Nanobody Design Against the Sensory Rhodopsin Transducer

Our target is the bacterial sensory rhodopsin transducer: MSNTSTSSAGKTRWYIADAYLPSCGRGETWEGHESVCVLNVGAADATLDFILYFDGREPIEIKGLKLPARSNRHIGMHKPEMLGGVEVPRDVPYGIEVASDQPVIVQYSRLDVTQPNFTLMTTIPYAE

We start from this nanobody, numbered sequentially along its chain: EVQLVESGGGLVQAGGSLRLSCVASGIILEEHQMAWYRQPPGNERDWVATIYDDKEYEADSVKGRFTVSRDNAKNTLYLQMNSLEPEDTATYYCWDVQQDIWGQGTLVTVSS

Co-folded model of the target and the binder:
Amino acid sequence: MSNTSTSSAGKTRWYIADAYLPSCGRGETWEGHESVCVLNVGAADATLDFILYFDGREPIEIKGLKLPARSNRHIGMHKPEMLGGVEVPRDVPYGIEVASDQPVIVQYSRLDVTQPNFTLMTTIPYAE
Amino acid sequence: EVQLVESGGGLVQAGGSLRLSCVASGIILEEHQMAWYRQPPGNERDWVATIYDDKEYEADSVKGRFTVSRDNAKNTLYLQMNSLEPEDTATYYCWDVQQDIWGQGTLVTVSS
């Protein structure tokens, strides 16, 4: 009987073509925000690079974000302290590339509270 | 041509203070998102602090000890470093986030 050792789940490159950090909104307790959730089920720590792409501006590279083995992190695009000190402009369309030196699983979500009815979207990005 | 030139580094005893400067040319510094990074010996660059508009952000490791600021008349970015620790030893760089331009760095050595 053989025990098949599986590689860590996930991919090393992930792309979100439709990123948009909505304004904080008019609500009392809820703030518009955007989350790139990264799951590392593997045995090795992951190092993540985020590349932010804008229309008519140079890309911004955020390198060296650490994600420990067997952990999950919800990276808020509204939190510069999670993004190597980079403030993402609100209400500006952009794209996100996530590169990892370990296989990871990425899920993207956005909460928009600028309308009377809140809107939430989530997706599993293109990966390769 | 955009240039960023850091200065003010040097050798300081633990518990001491230093103020670093980054003089910008070719941009109006007030209009740009500016950051300080540091590279400890043998390690990768780590974020220290960011200033954009009237907002300032600091890494947890330096919060309460370091303050980023700017003097718009001198087109200069500052990093005031207080209560320095040996772990703060690094080459400090200023970065224009929008132009993706880095200075050459200034070395800070904190002895115990």

All structures and binding effects here are computed, so experiments could tell a different story.

We begin with V97L, in the nanobody's CDR3, where valine rests against the target's I60 and V86. Predicted affinity is far lower, and the starting design remains our template, the best design so far. The model cannot place this candidate reliably on the target. Leucine is just as hydrophobic as valine, so its shape may be the difficulty.

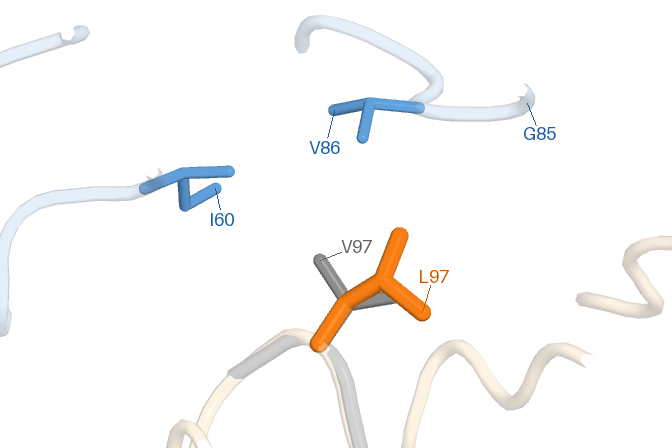
V97L overlaid on the template's pose near target I60, G85 and V86, with the old side chain gray, the new one orange and target residues blue. These views use one predicted model apiece and draw its polar contacts as dashes; the text counts only contacts that most of the models share.

Next come Y52W in CDR2 and Q98D in CDR3. Y52 lies against the target's E87, while Q98 has no consistent partner. Computed binding goes down sharply, and we keep the template. Again there is no trustworthy pose. Tryptophan may be too bulky beside E87, though we cannot separate the two mutations.

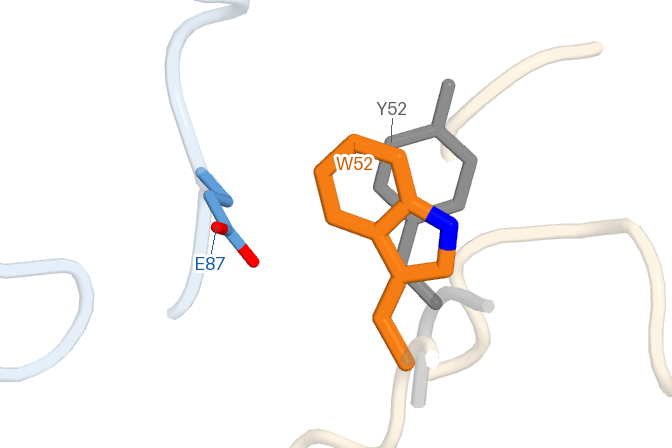
Y52W beside target E87.

Now take D100N, at a CDR3 aspartate that makes no lasting contact with the target. This candidate is expected to be a stronger binder and becomes the template. The asparagine only grazes the target's E61. The likely benefit is electrostatic, since a neutral amide of similar size replaces a negative charge near an acidic residue.

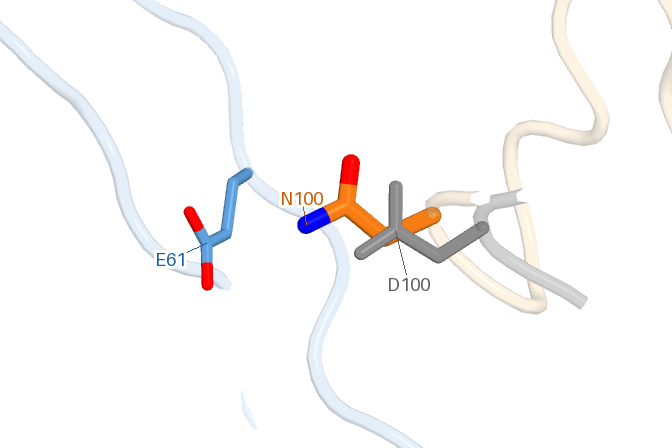
D100N near target E61.

We turn to Y57R in CDR2. The tyrosine lies against the target's P80 and E87 and hydrogen bonds to E87. The mutation is predicted to destabilize the complex, so tyrosine stays. Arginine keeps the P80 contact and forms a salt bridge with E87, and the nanobody's Y37 settles against target G84. But the nanobody's K55 loses its own salt bridge to E87. We seem to have traded one ion pair for another while giving up the ring.

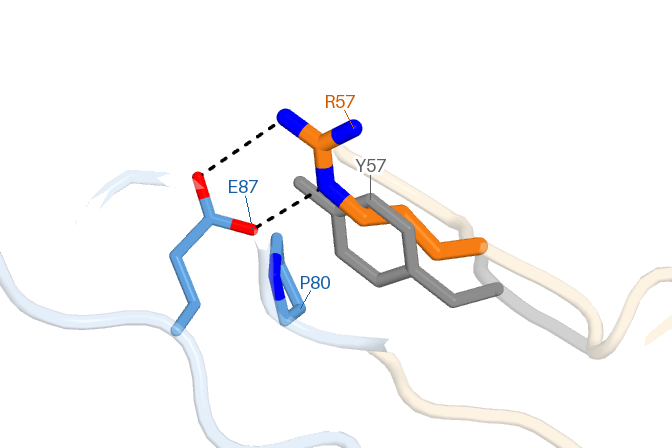
Y57R with target P80 and E87.

What about Y57K, which replaces that same tyrosine at the target's P80 and E87? It underperforms in silico and is set aside. Lysine finds no steady hold on the target. Even with a glutamate nearby, a flexible positive chain appears to be a poor substitute for a flat ring with a hydroxyl.

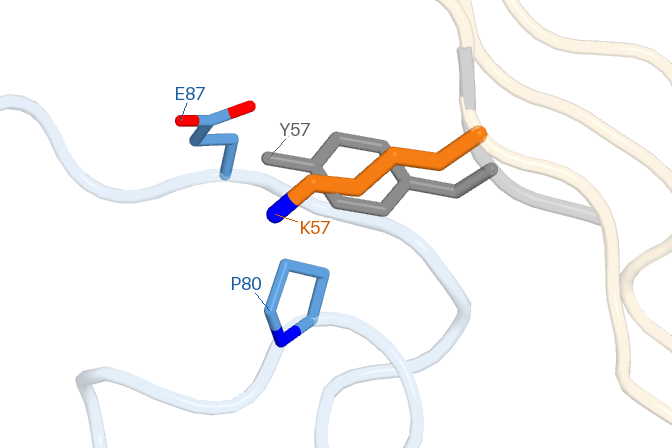
Y57K with target P80 and E87.

The next candidate combines Y57W and Q98R. Here Y57 has its usual contacts with target P80 and E87, and Q98 brushes target E58 and P59. Predicted affinity is lower, leaving the template in place. Tryptophan still covers P80 and E87, but the hydrogen bond is gone, as is the salt bridge from the nanobody's K55. Meanwhile, the new arginine sits near the target's R57, a like charge. Either mutation could be responsible.

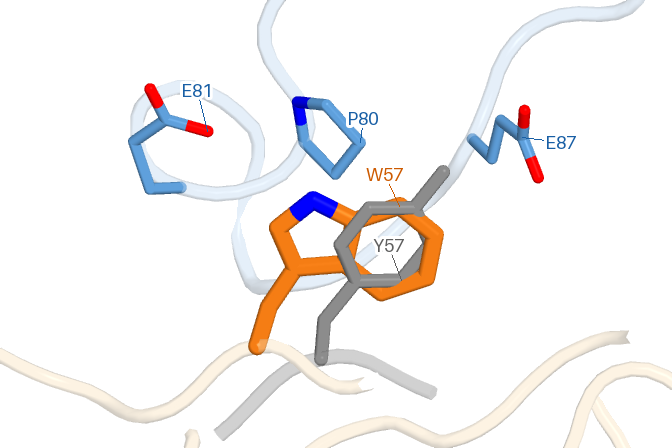
Y57W with target P80, E81 and E87.

Within CDR3, we now pair V97L with N100Y. The valine contacts target I60 and V86, and the asparagine lightly touches target E61. This is expected to be a much weaker binder, and neither mutation is kept. No dependable pose emerges. V97L had that effect alone, so we learn little about the tyrosine.

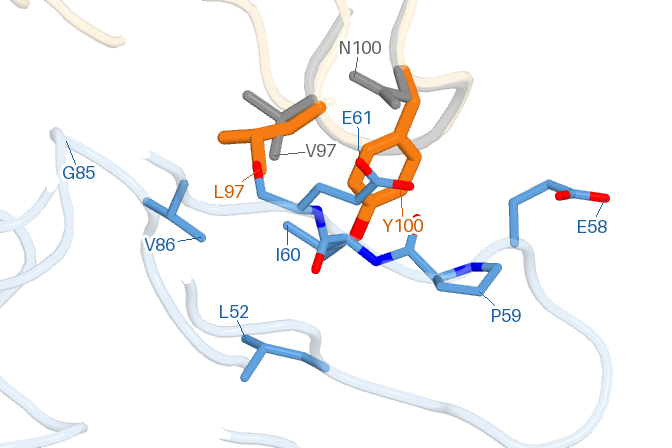
V97L and N100Y overlaid on the template's pose, near target residues including I60, E61 and V86.

Back in CDR2, we have D53G and E56R, at two acidic residues with no steady contact to the target. Computed binding goes up, and both mutations enter the template. Neither new residue engages the target, so contacts do not explain the gain. A more positive loop may suit the acidic surroundings of target E87, or glycine may let the loop turn more easily.

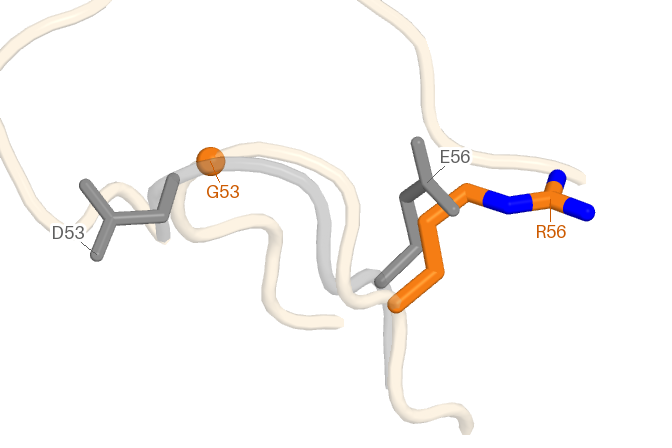
D53G and E56R, with no target residue close enough to draw.

Now consider Y52N together with V97F. The tyrosine leans on target E87, and the valine on target I60 and V86. The pair outperforms in silico and gives us a new template. Asparagine hydrogen bonds to E87. Phenylalanine keeps I60 and V86, reaches the target's F54 and P89, and makes a backbone hydrogen bond to the target's R57.

The pose also shifts, bringing the nanobody's W95 and N100 against target I60, while its E44 loses a salt bridge with target K66. Fuller coverage of this hydrophobic patch is a plausible reason for the gain, perhaps because a flat ring fits where leucine's branched tip did not. Still, the two mutations arrive together, and we cannot divide the credit.

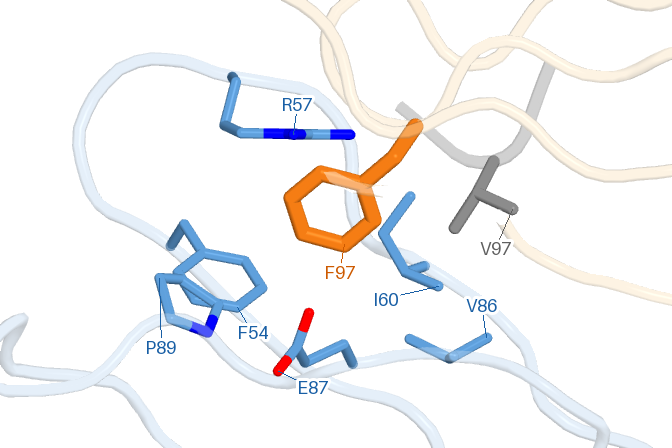
V97F among target F54, R57, I60, V86, E87 and P89.

Our next mutations are E30R in CDR1 and Q98N in CDR3. E30 has no regular partner, and Q98 now just skims the target's R57. Predicted affinity is essentially unchanged, so the template stands. R30 makes no steady contact either, and N98 skims R57 as before. Adding positive charge, it seems, does not help everywhere.

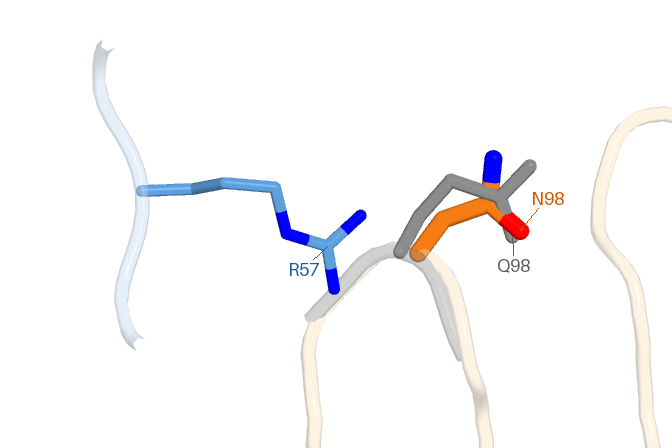
Q98N near target R57.

With Q33E and Y57H, we change two neighbors of the target's E87. Q33, in CDR1, lies against it and hydrogen bonds to its backbone, while Y57 hydrogen bonds to it and covers both it and target P80. Computed binding goes down, and we retain the template. The new glutamate preserves the contacts of Q33 but puts a negative charge beside E87. Histidine keeps only P80. Repulsion and the lost tyrosine contacts could both contribute.

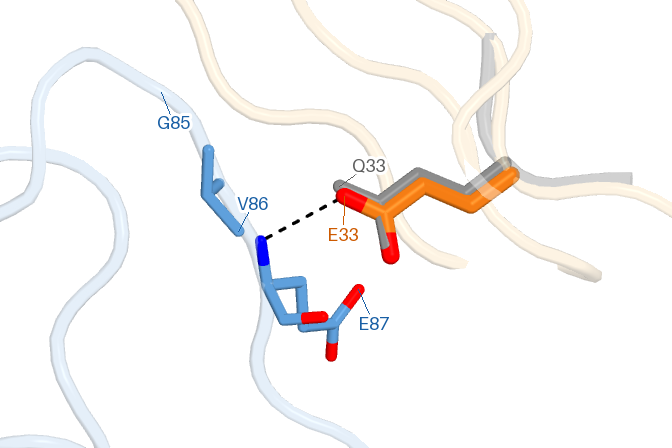
Q33E with target G85, V86 and E87.

Then we have L29I and Q98D. L29, in CDR1, has no stable contact, and Q98 sits at the edge of the target's R57. The candidate performs about the same in silico and is not adopted. I29 remains uninvolved, and D98 gains no salt bridge despite the nearby arginine. This tolerance of Q98D hints that Y52W caused the earlier loss, although the template has changed since then.

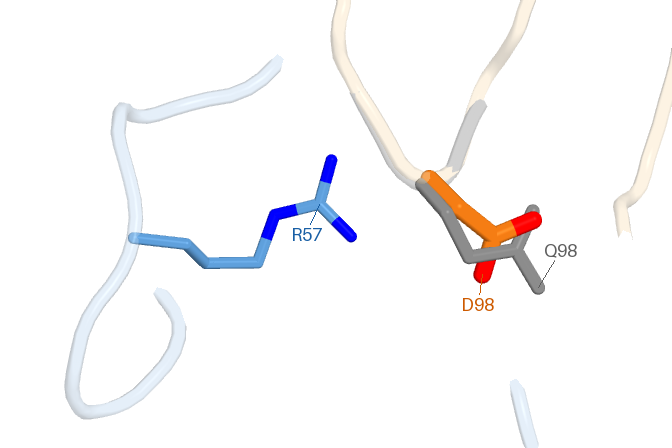
Q98D near target R57.

Next, F97L and Q98L put two leucines into CDR3. F97 spans target F54, I60, V86 and P89 and bonds through the backbone to target R57, which Q98 only grazes. The pair is predicted to destabilize the complex severely, and we discard it. L97 retains just I60 and V86, and the nanobody's W95 and N100 both lose their packing on I60. Since L98 grazes R57 much as glutamine did, the missing ring is the likelier cause.

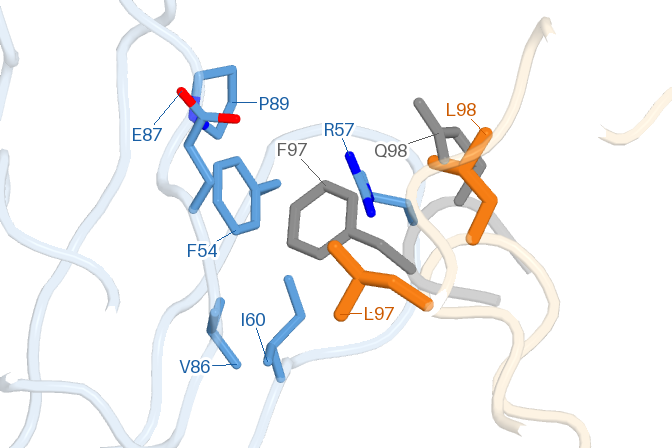
F97L and Q98L with target F54, R57, I60, V86, E87 and P89.

Y57F removes the hydroxyl from the tyrosine that covers target P80 and hydrogen bonds to E87. It comes with N100H, at the asparagine resting on target I60. Predicted affinity is much lower, and the template is unchanged. F57 contacts P80 and G85 but leaves E87, while H100 lies against target P59 and E61 and hydrogen bonds to the P59 backbone.

The nanobody moves as well. Its Q33 packs against target V86 instead of E87, its Y37 switches its hydrogen bond from the backbone of target G84 to that of K63, and its W47 loses target E81. The new contacts apparently cannot make up for the old arrangement, though we cannot say which mutation drives the shift.

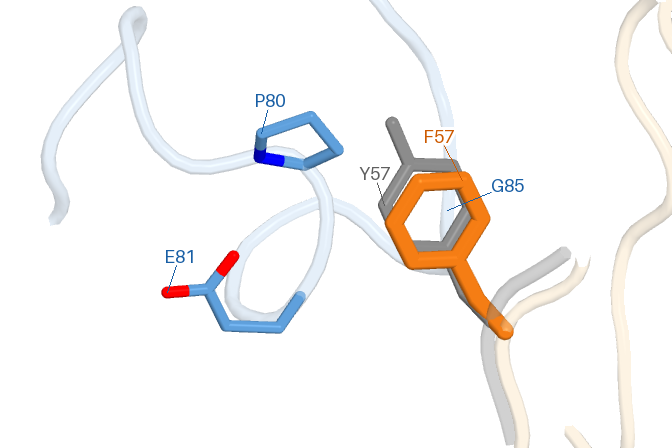
Y57F near target P80, E81 and G85, with the earlier nanobody overlaid on the new pose.

Now we look at K55H with F97G. K55, in CDR2, forms a salt bridge with target E87, and F97 covers the patch made by target F54, I60, V86 and P89. Computed binding goes down steeply, so both original residues stay. Histidine offers E87 a hydrogen bond in place of the ion pair. Glycine hardly reaches I60, and the nanobody's N100 loses its contact there too. Uncovering the patch probably costs a great deal, and the lost salt bridge may add to it.

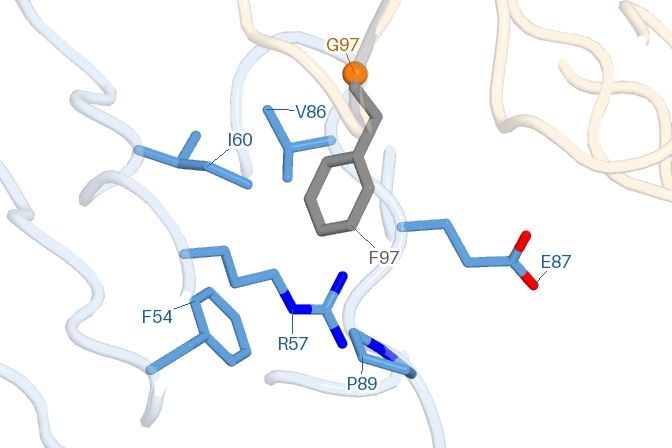
F97G with target F54, R57, I60, V86, E87 and P89.

Another CDR3 candidate joins F97L to N100Y, replacing the ring on that hydrophobic patch and the asparagine against target I60. We expect a far weaker binder from this prediction and keep the template. The model finds no convincing placement, so there are no new contacts to inspect. Every candidate with leucine at 97 has fared badly, which leaves the effect of tyrosine at 100 unresolved.

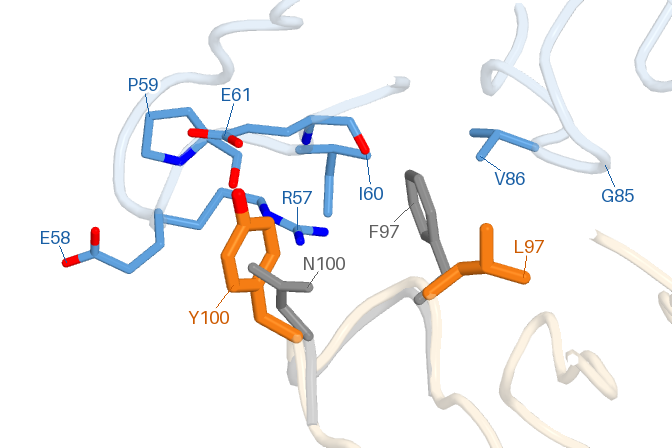
F97L and N100Y overlaid on the template's pose, near target residues including R57, I60, E61 and V86.

In CDR2, we try T50H with Y57H. T50 hydrogen bonds to the backbone of target G85, and Y57 holds target P80 and E87. This candidate underperforms by a wide margin in silico and is dropped. H50 touches P80 but loses the backbone bond, and H57 has no steady contact at all. The larger residue at 50 may displace its neighbor, so that both anchors go together.

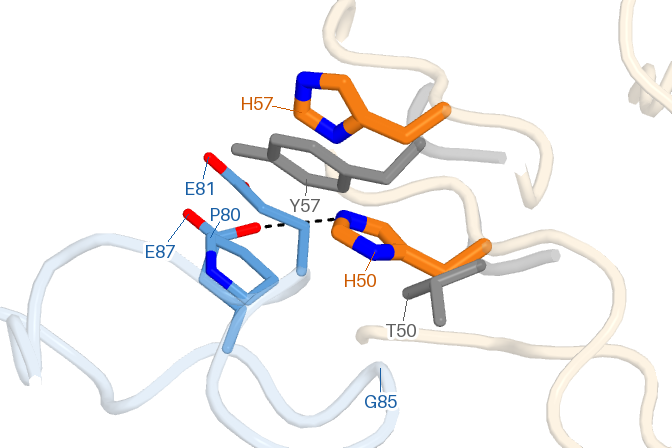
T50H and Y57H with target P80, E81, G85 and E87.

Here is Q98N by itself, shortening the glutamine that brushes the target's R57. Computed binding holds about level, and the template keeps its glutamine. Asparagine makes the same faint contact, which suggests that this side chain contributes little.

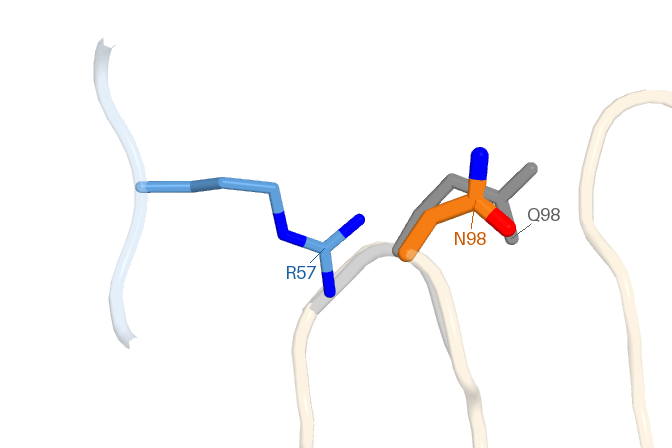
Q98N near target R57.

The best design overall therefore carries Y52N, D53G, E56R, V97F and D100N. Its predicted affinity is far higher than that of the starting nanobody, and its interface is modelled with confidence.

Its sequence is: EVQLVESGGGLVQAGGSLRLSCVASGIILEEHQMAWYRQPPGNERDWVATINGDKRYEADSVKGRFTVSRDNAKNTLYLQMNSLEPEDTATYYCWDFQQNIWGQGTLVTVSS

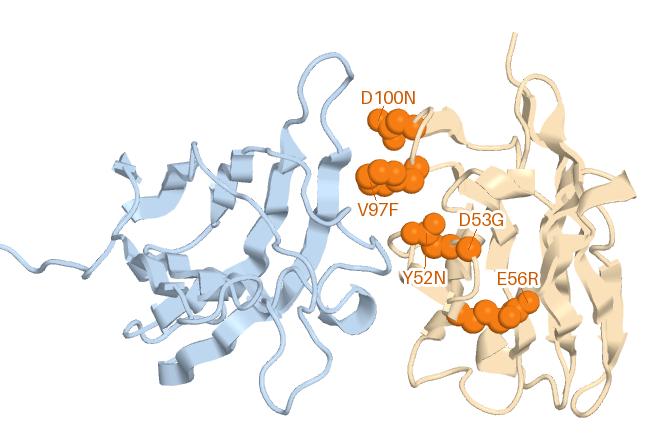
The final complex, with the target pale blue, the nanobody pale orange and side chains that differ from the start as orange spheres.

So what does this target want? The predictions favor broad coverage of its hydrophobic patch at F54, I60, V86 and P89, with phenylalanine at nanobody position 97, supported by W95 and a neutral N100. Around the target's E87, they favor hydrogen bonding partners and a positive charge, supplied by the nanobody's Q33, N52, Y57 and K55. Tyrosine at 57 appears especially well suited because it both covers target P80 and bonds to E87. The nanobody's Y37 and T50 hold the backbone of target G84 and G85, and its W47 lies across those glycines and E81.

The predictions also favor replacing the acidic pair at nanobody positions 53 and 56 with glycine and arginine, while positions 29, 30 and 98 look fairly tolerant. They argue against leucine at 97, replacing Y57, and aspartate at 100. With less certainty, since these changes come only in pairs, they also discourage glycine at 97, bulky rings at 50 or 52, giving up K55, an acid at 33, and an arginine at 98 facing the target's R57.